The target was a helix-turn-helix transcriptional regulator from Pseudoalteromonas, possibly a single domain of the full protein. The site was a largely helical surface where nonpolar side chains lay beside several charged ones. All structures and binding outcomes here were computed, and none was measured.

Target sequence: MNINKDLLGIISTSKGAASIVKRKLDKKGINSSIAAHKIGVNPSTLSRFFNGSDLSISLAAKLSHHFGFDVETLFNLEAQKKAHAAKKLNID

Starting binder, a 91-residue minibinder: SEFIRLLKELIEILEEMEDKGEDESLKRNLEIIADAIEKSEGFKRASPSLQRIVRRLLRILEKYARANEKFPPSDYDLFIEALYEIIERAQ

Predicted structure:
């Protein structure tokens, strides 16, 4: 049974990958400045991601390598966020 | 409410399992809390759609608790995110 697909079907899609990444880092006591330093990006890059900027391939790879996030899960959440946003525009 | 408190306890158990490993005591506590959630008045008063989401999540967690395999690391993140979403909807 593919449990990742079942869990993705339960989660709200409006928040994307940023919510999970931020929550995990906060639980570990790693602020965005420390996290950016560890993964080799500008703090503003990570800050913009947490504030709604799209997840880049490069950032996803670095989050996966340094903090163990699953790249496919991160982009599935990003796709759900984009689909949710597109659906709201169609209503307007 | 007792429903919200139990959901938060489940998050704490999952976080402890992620940090310290998946021992049988933690798995037993997870099953106990999951059963208590379904019996709580807050769950019984929740909308049918919220009840369905909660039941689906609890069934997945119970399946993992009974398995001899470790939770995949990404599944901890998804379980915890799903629980926070449920808490937001229940408040």
């Amino acid at each position: 049974m593919n449990i990742n697909k079942d869990l993705l079907g339960i989660i709200s899609t409006s928040k994307g990958a940023a919510s999970i990444v931020k929550r995990k880092l906060d639980k570990k006591g790693i602020n965005s400045s420390i996290a950016a330093h560890k993964i080799g990006v500008n703090p503003s890059t990570l800050s913009r991601f947490f504030n709604g900027s799209d997840l880049s391939i490069s950032l996803a790879a670095k989050l996966s390598h340094h903090f163990g996030f699953d790249v496919e899960t991160l982009f599935n959440l990003e796709a759900q966020k984009k689909a949710h946003a597109a659906k709201k525009l169609n209503i307007d | 409410s007792e429903f919200i408190r139990l959901l938060k306890e489940l998050i704490e158990i999952l976080e402890e399992m992620e940090d310290k490993g998946e021992d049988e005591s933690l798995k037993r506590n997870l099953e106990i809390i999951a059963d208590a959630i379904e019996k709580s008045e807050g769950f019984k008063r929740a909308s049918p759609s919220l009840q369905r989401i909660v039941r689906r999540l609890l069934r997945i967690l119970e399946k993992y608790a009974r398995a001899n395999e470790k939770f995949p690391p990404s599944d901890y993140d998804l379980f915890i995110e799903a629980l926070y979403e449920i808490i937001e909807r229940a408040q």

In the starting model, binder helices 4 and 5 covered the target's I3, L7, I10, I11 and I20. Acidic residues on binder helices 1 and 5 paired with the target's K15, R23, K24 and K27. Each trial mutated the current lead, initially this design, and was compared with it.

Trial 1 combined K63F in helix 4 with D75I and L78V in helix 5, and predicted affinity fell. No reliable pose emerged. Binder L78 had lain against the target's N4, L7, I11 and T73, which a shorter valine might struggle to reach, though the other mutations may have contributed.

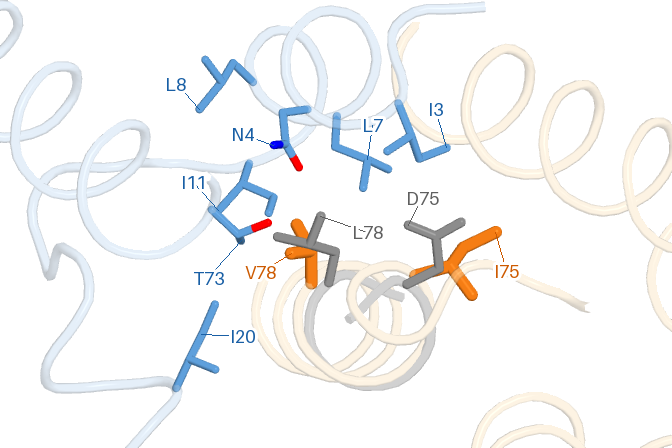
L78V and D75I near target I3, N4, L7, I11 and T73, with old side chains gray, new ones orange and target residues blue. These views use one predicted model apiece and draw its polar contacts as dashes; the discussion ignores those that don't recur across predictions.

Trial 2 made I53T alone, in helix 4, and predicted affinity rose. Isoleucine had packed against the target's I10, whereas threonine only grazed it. Binder L78 gained contact with target L77, while binder R56 lost its salt bridge to target D6. These shifts did not clearly explain the gain. This design became the current lead.

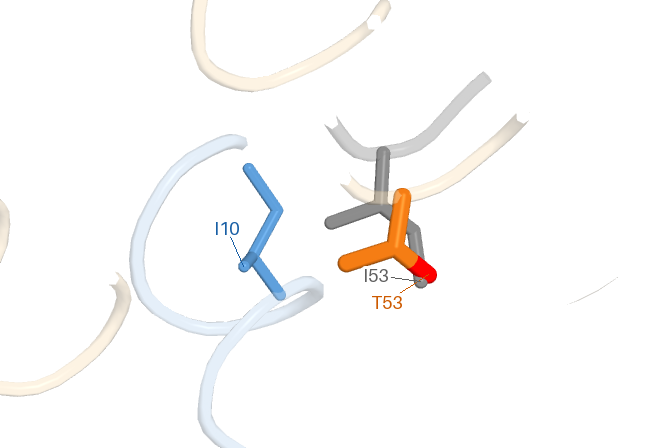
I53T beside target I10.

In trial 3, the helix 5 mutations E81Y, E85D and E88D were predicted to be damaging. Binder E81 had hydrogen-bonded to target S19 and formed a salt bridge with target R23. Tyrosine kept the packing on target I11 and I20 but made neither polar link, a plausible cost. Binder D85 also drew away from I11.

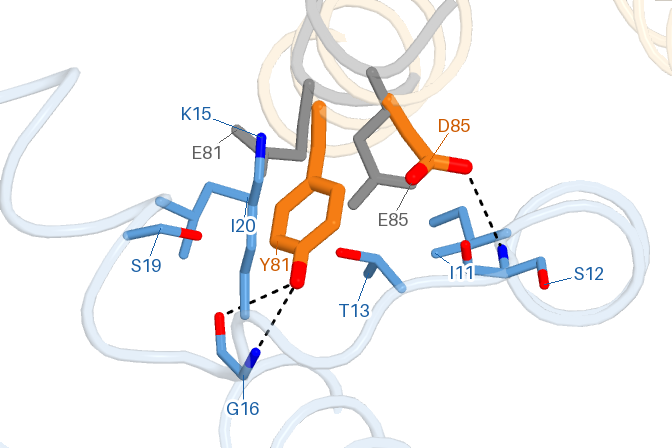
E81Y and E85D near target I11, S12, K15, S19 and I20.

Trial 4 introduced I33K in helix 2, R56K in helix 4 and E85S in helix 5, leaving predicted affinity about level. Position 33 made no lasting target contact, lysine rested on target I10 as arginine had, and serine only brushed target I11. The current lead stayed.

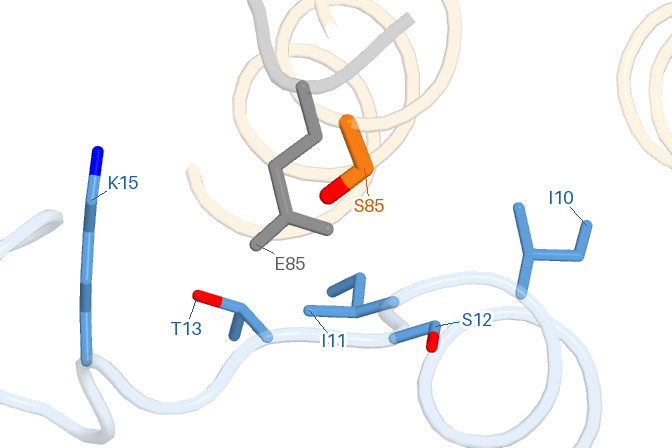
E85S near target I10, I11 and S12.

Trial 5, with E15T in helix 1 and T53I and L57V in helix 4, gave a predicted loss. All three new residues still touched their target partners, K27 for position 15 and I10 for the others. Restoring isoleucine brought back the R56 bridge to target D6 and removed the L78 contact with target L77, or at least coincided with both changes. That mirrored trial 2, but no single cause was isolated.

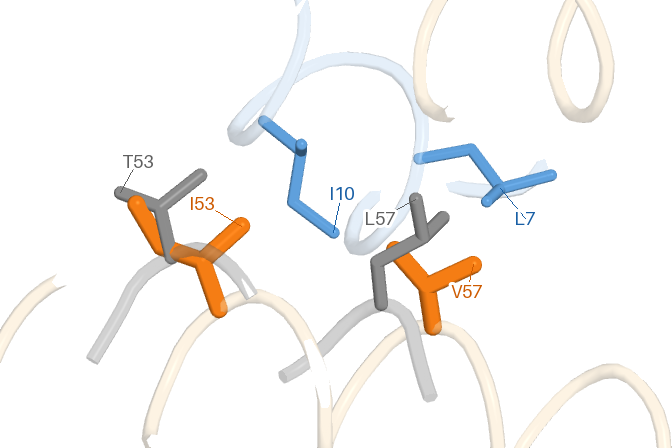
L57V and T53I near target L7 and I10.

Trial 6 made E18Y in helix 1 and L78E and F79G in helix 5; predicted affinity fell sharply. The complex could not be modelled with confidence. Binder E18 had bridged to target K24 and K27, while L78 and F79 had covered target L7. Placing a charge on that nonpolar patch and removing the neighboring ring were both likely liabilities.

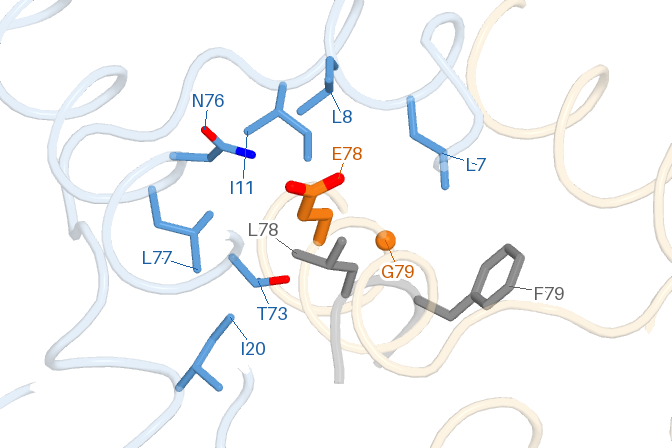
L78E and F79G near target L7, L8, I11 and T73.

For trial 7, E15R and D19I in helix 1 and F79Y in helix 5 brought a large predicted loss. The pose was uncertain. Both helix 1 acids had faced target K27, so their replacement removed a salt bridge and risked repulsion. Tyrosine also added a hydroxyl to the ring that had rested on target L7.

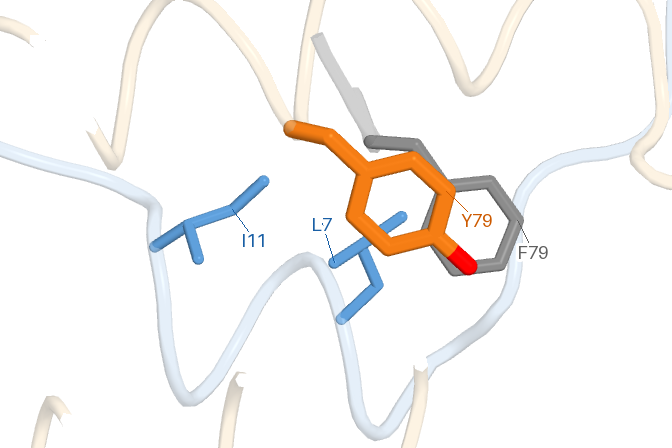
F79Y near target L7 and I11.

Trial 8 combined D19E in helix 1, R56Q in helix 4 and E85L in helix 5, which were predicted to be tolerated, with little net change. Binder E19 lost the bridge to target K27, Q56 stayed on target I10, and L85 skimmed target I11. New contacts from binder I60 and Y64 to target I3 may have compensated. Nothing was carried forward.

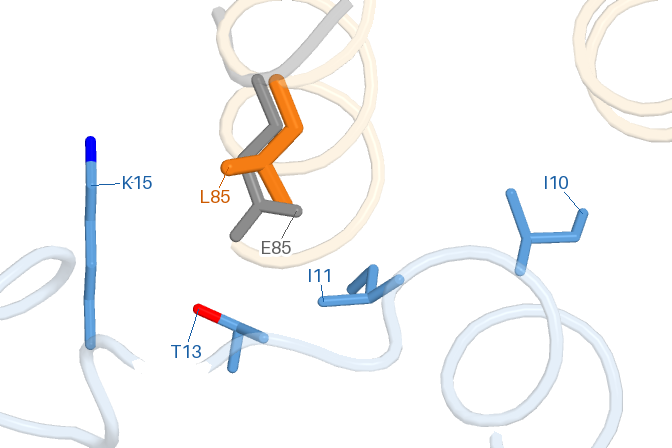
E85L near target I11, T13 and K15.

With R56A in helix 4 and L78S and I80S in helix 5, trial 9 showed a steep decrease in predicted affinity. No dependable pose was found. Binder I80 had hardly touched the target, but L78 had reached five target residues, including L7, L8 and I11. A small polar serine probably could not fill that space.

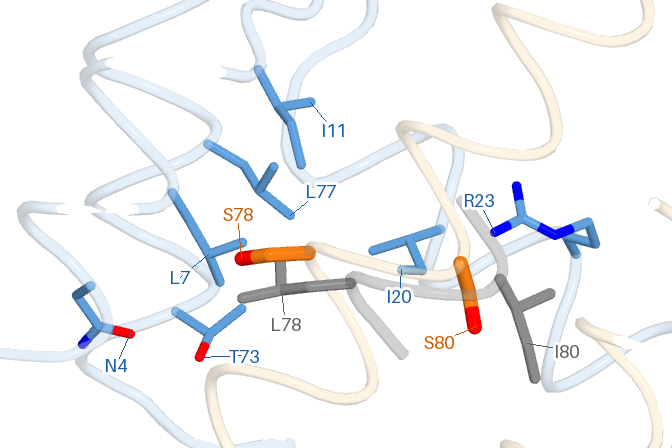
L78S and I80S near target L7, I11, R23 and T73.

Trial 10 made Y64L in helix 4 and E81P and E88M in helix 5, and predicted affinity decreased. Leucine picked up target I3, but methionine gave up the bridge to target K15. Proline kept only target I20, losing I11, S19 and R23, and may also have strained the helix.

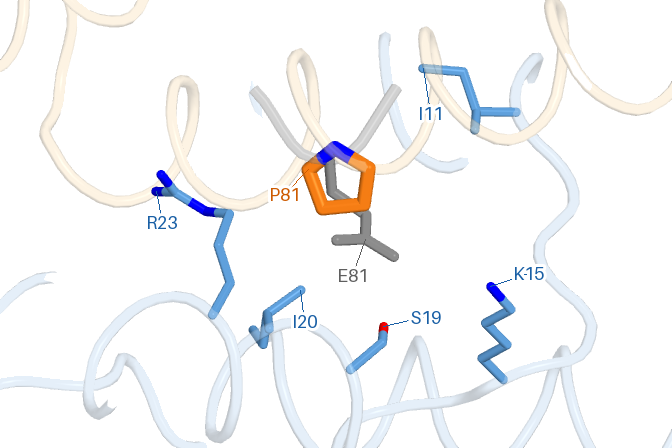
E81P near target I11, S19, I20 and R23.

In trial 11, S74D in the loop before helix 5, with Y84H and E85K in that helix, was predicted to be severely damaging. No pose could be trusted. Binder S74 had sat near target D70, where an aspartate might be repelled. Lysine might likewise clash in charge with target K15, and histidine replaced a ring that had packed on target R23.

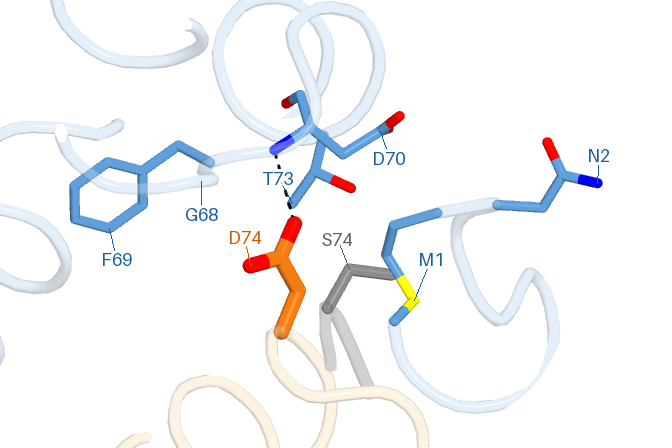
S74D near target N2, D70 and T73.

In trial 12, I60L in helix 4, with D75Q and E85S in helix 5, was predicted to be advantageous. Leucine added target I3 to the existing contacts with D6 and L7. Glutamine hydrogen-bonded to target N4, and serine to the backbone of target S12. Binder E81 also gained a bridge to target K15. E85S had appeared in the neutral trial 4 without that hydrogen bond, so its value may have depended on context. All three entered the current lead.

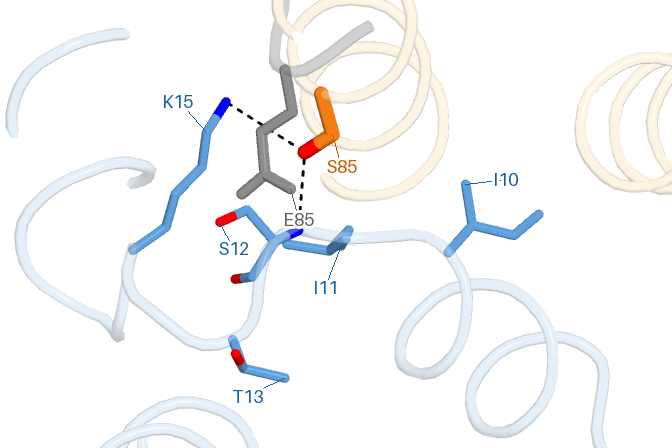
E85S near target I11 and S12.

Trial 13 introduced L57K and Y64Q in helix 4 and D77E in helix 5, and predicted affinity dropped steeply. The model gave no credible pose. Binder L57 and Y64 had covered target I10 and I3, surfaces that polar replacements would probably suit less well. Glutamate kept the charge that had paired with target K24, but changed its reach.

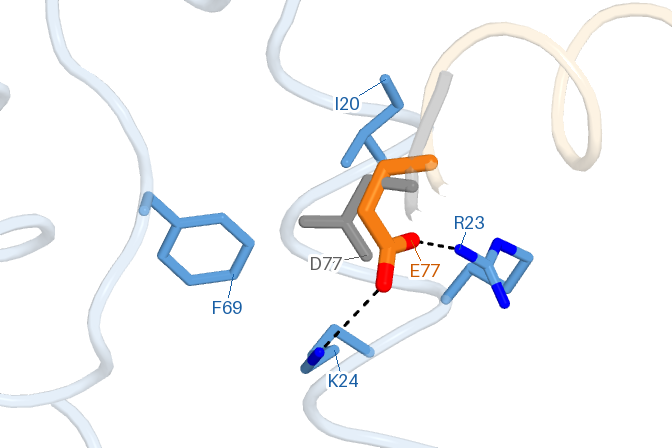
D77E near target I20, R23 and K24.

Trial 14 combined R56K and K63N in helix 4 with F71W in a loop, for a predicted gain. Lysine 56 turned from target I10 to form a salt bridge with target D6. Binder N63 lost contact with target M1, and position 71 remained off the interface. The bridge was the visible addition, although R56K had not formed it in trial 4. The trio joined the current lead.

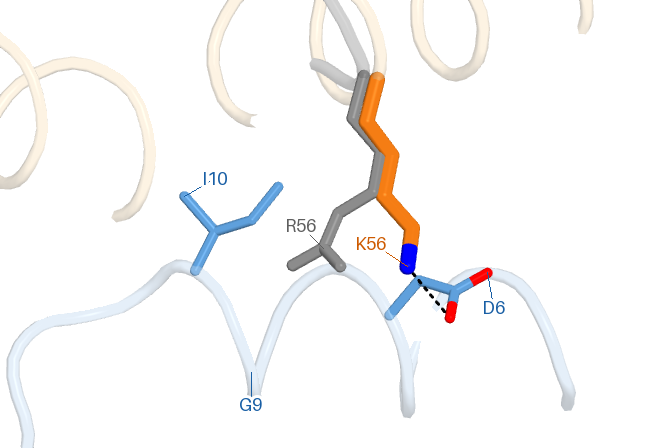
R56K near target D6 and I10.

Trial 15 made the loop mutations D23T and P73S, plus Q75E in helix 5, and the predicted loss was large. Position 23 stayed clear of the target, and serine gained a hydrogen bond to target K24. Glutamate lost the hydrogen bond to target N4 and put a charge near target I3 and L7. Binder E81 also lost its bridge to target K15.

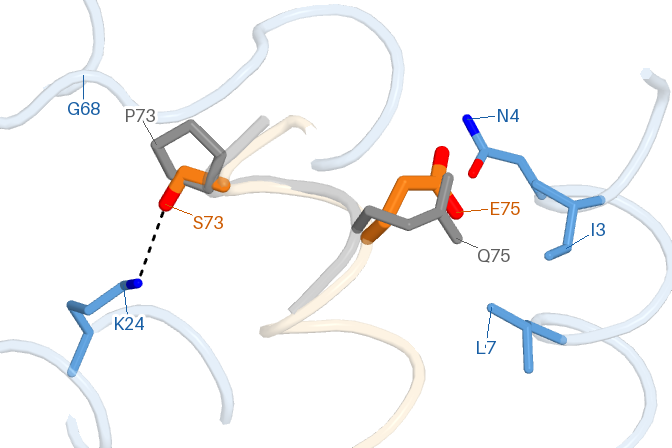
Q75E and P73S near target I3, N4, L7 and K24.

Trial 16 tested E81D alone, in helix 5, and predicted affinity fell heavily. Aspartate retained target I11, I20 and R23 but lost the hydrogen bond to S19 and the bridge to K15. With charge unchanged, the result suggested that glutamate's extra methylene was needed to reach these partners together.

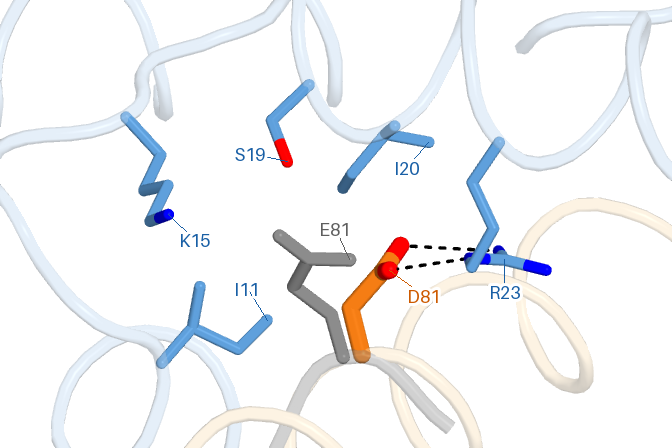
E81D near target K15, S19, I20 and R23.

In trial 17, E88D near the end of helix 5 left predicted affinity essentially unchanged. Either acid bridged to target K15, so length seemed unimportant here. The current lead was retained.

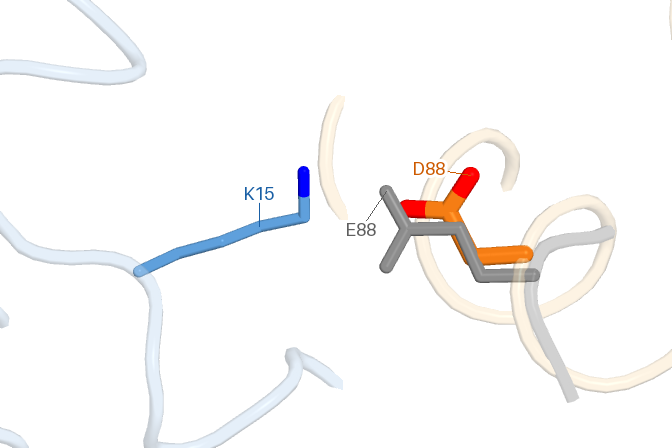
E88D beside target K15.

Trial 18, with K56L and L60M in helix 4 and A82D in helix 5, greatly decreased predicted affinity. The pose was again unreliable. Leucine could not maintain the bridge to target D6, methionine replaced a residue packed on target I3 and L7, and aspartate brought charge to where alanine had touched target I10.

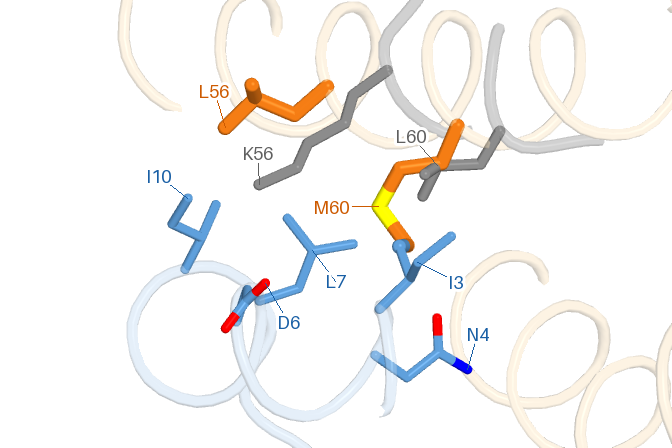
L60M and K56L near target I3, D6, L7 and I10.

Trial 19 made E15D in helix 1, Y64R in helix 4 and S74G in the following loop, and predicted affinity increased. Aspartate traded a backbone hydrogen bond with target K27 for a salt bridge. Arginine kept the packing on target I3. Glycine eased away from target D70, which binder P73 now contacted. Any of these could have helped, and all three mutations were kept.

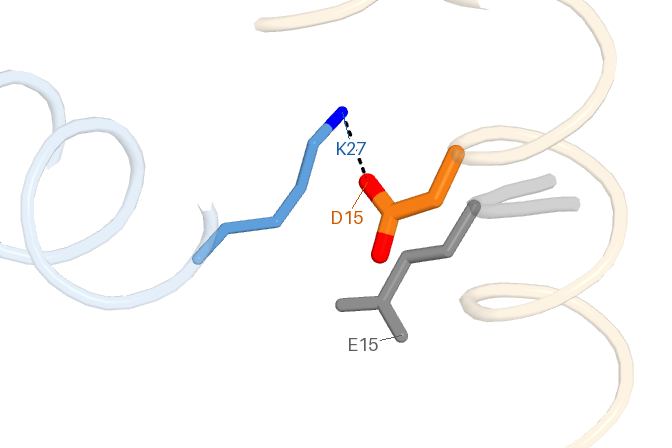
E15D beside target K27.

That design was the best overall, with a confidently modelled interface and predicted affinity far above the start. It carried E15D, I53T, R56K, I60L, K63N, Y64R, F71W, S74G, D75Q and E85S.

Final binder: SEFIRLLKELIEILDEMEDKGEDESLKRNLEIIADAIEKSEGFKRASPSLQRTVRKLLRLLENRARANEKWPPGQYDLFIEALYSIIERAQ

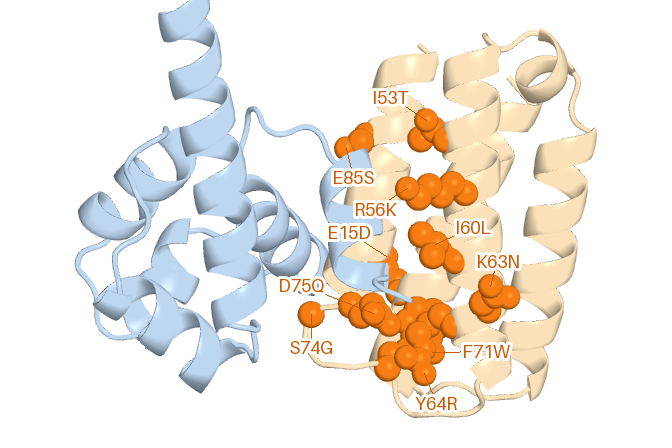
The final complex, with the target pale blue, the binder pale orange and side chains that differ from the start as orange spheres.

Overall, the predictions favored nonpolar binder residues over the target's I3, L7, I10 and I11: leucine at 57, 60 and 78, phenylalanine at 79 and alanine at 82. Around that core they favored acids at binder 15, 18, 19 and 77 facing target K24 and K27, lysine at 56 facing target D6, and neutral hydrogen-bonding residues at 75 and 85 for target N4 and S12. Single mutations gave the clearest evidence: threonine was preferred to isoleucine at 53, either acid served at 88, and 81 needed glutamate's full reach toward target K15, S19 and R23. The predictions argued against replacing E81 and, from combined mutations only, against shrinking L78, putting charge in the nonpolar core, or placing like charges opposite target K27 or D70.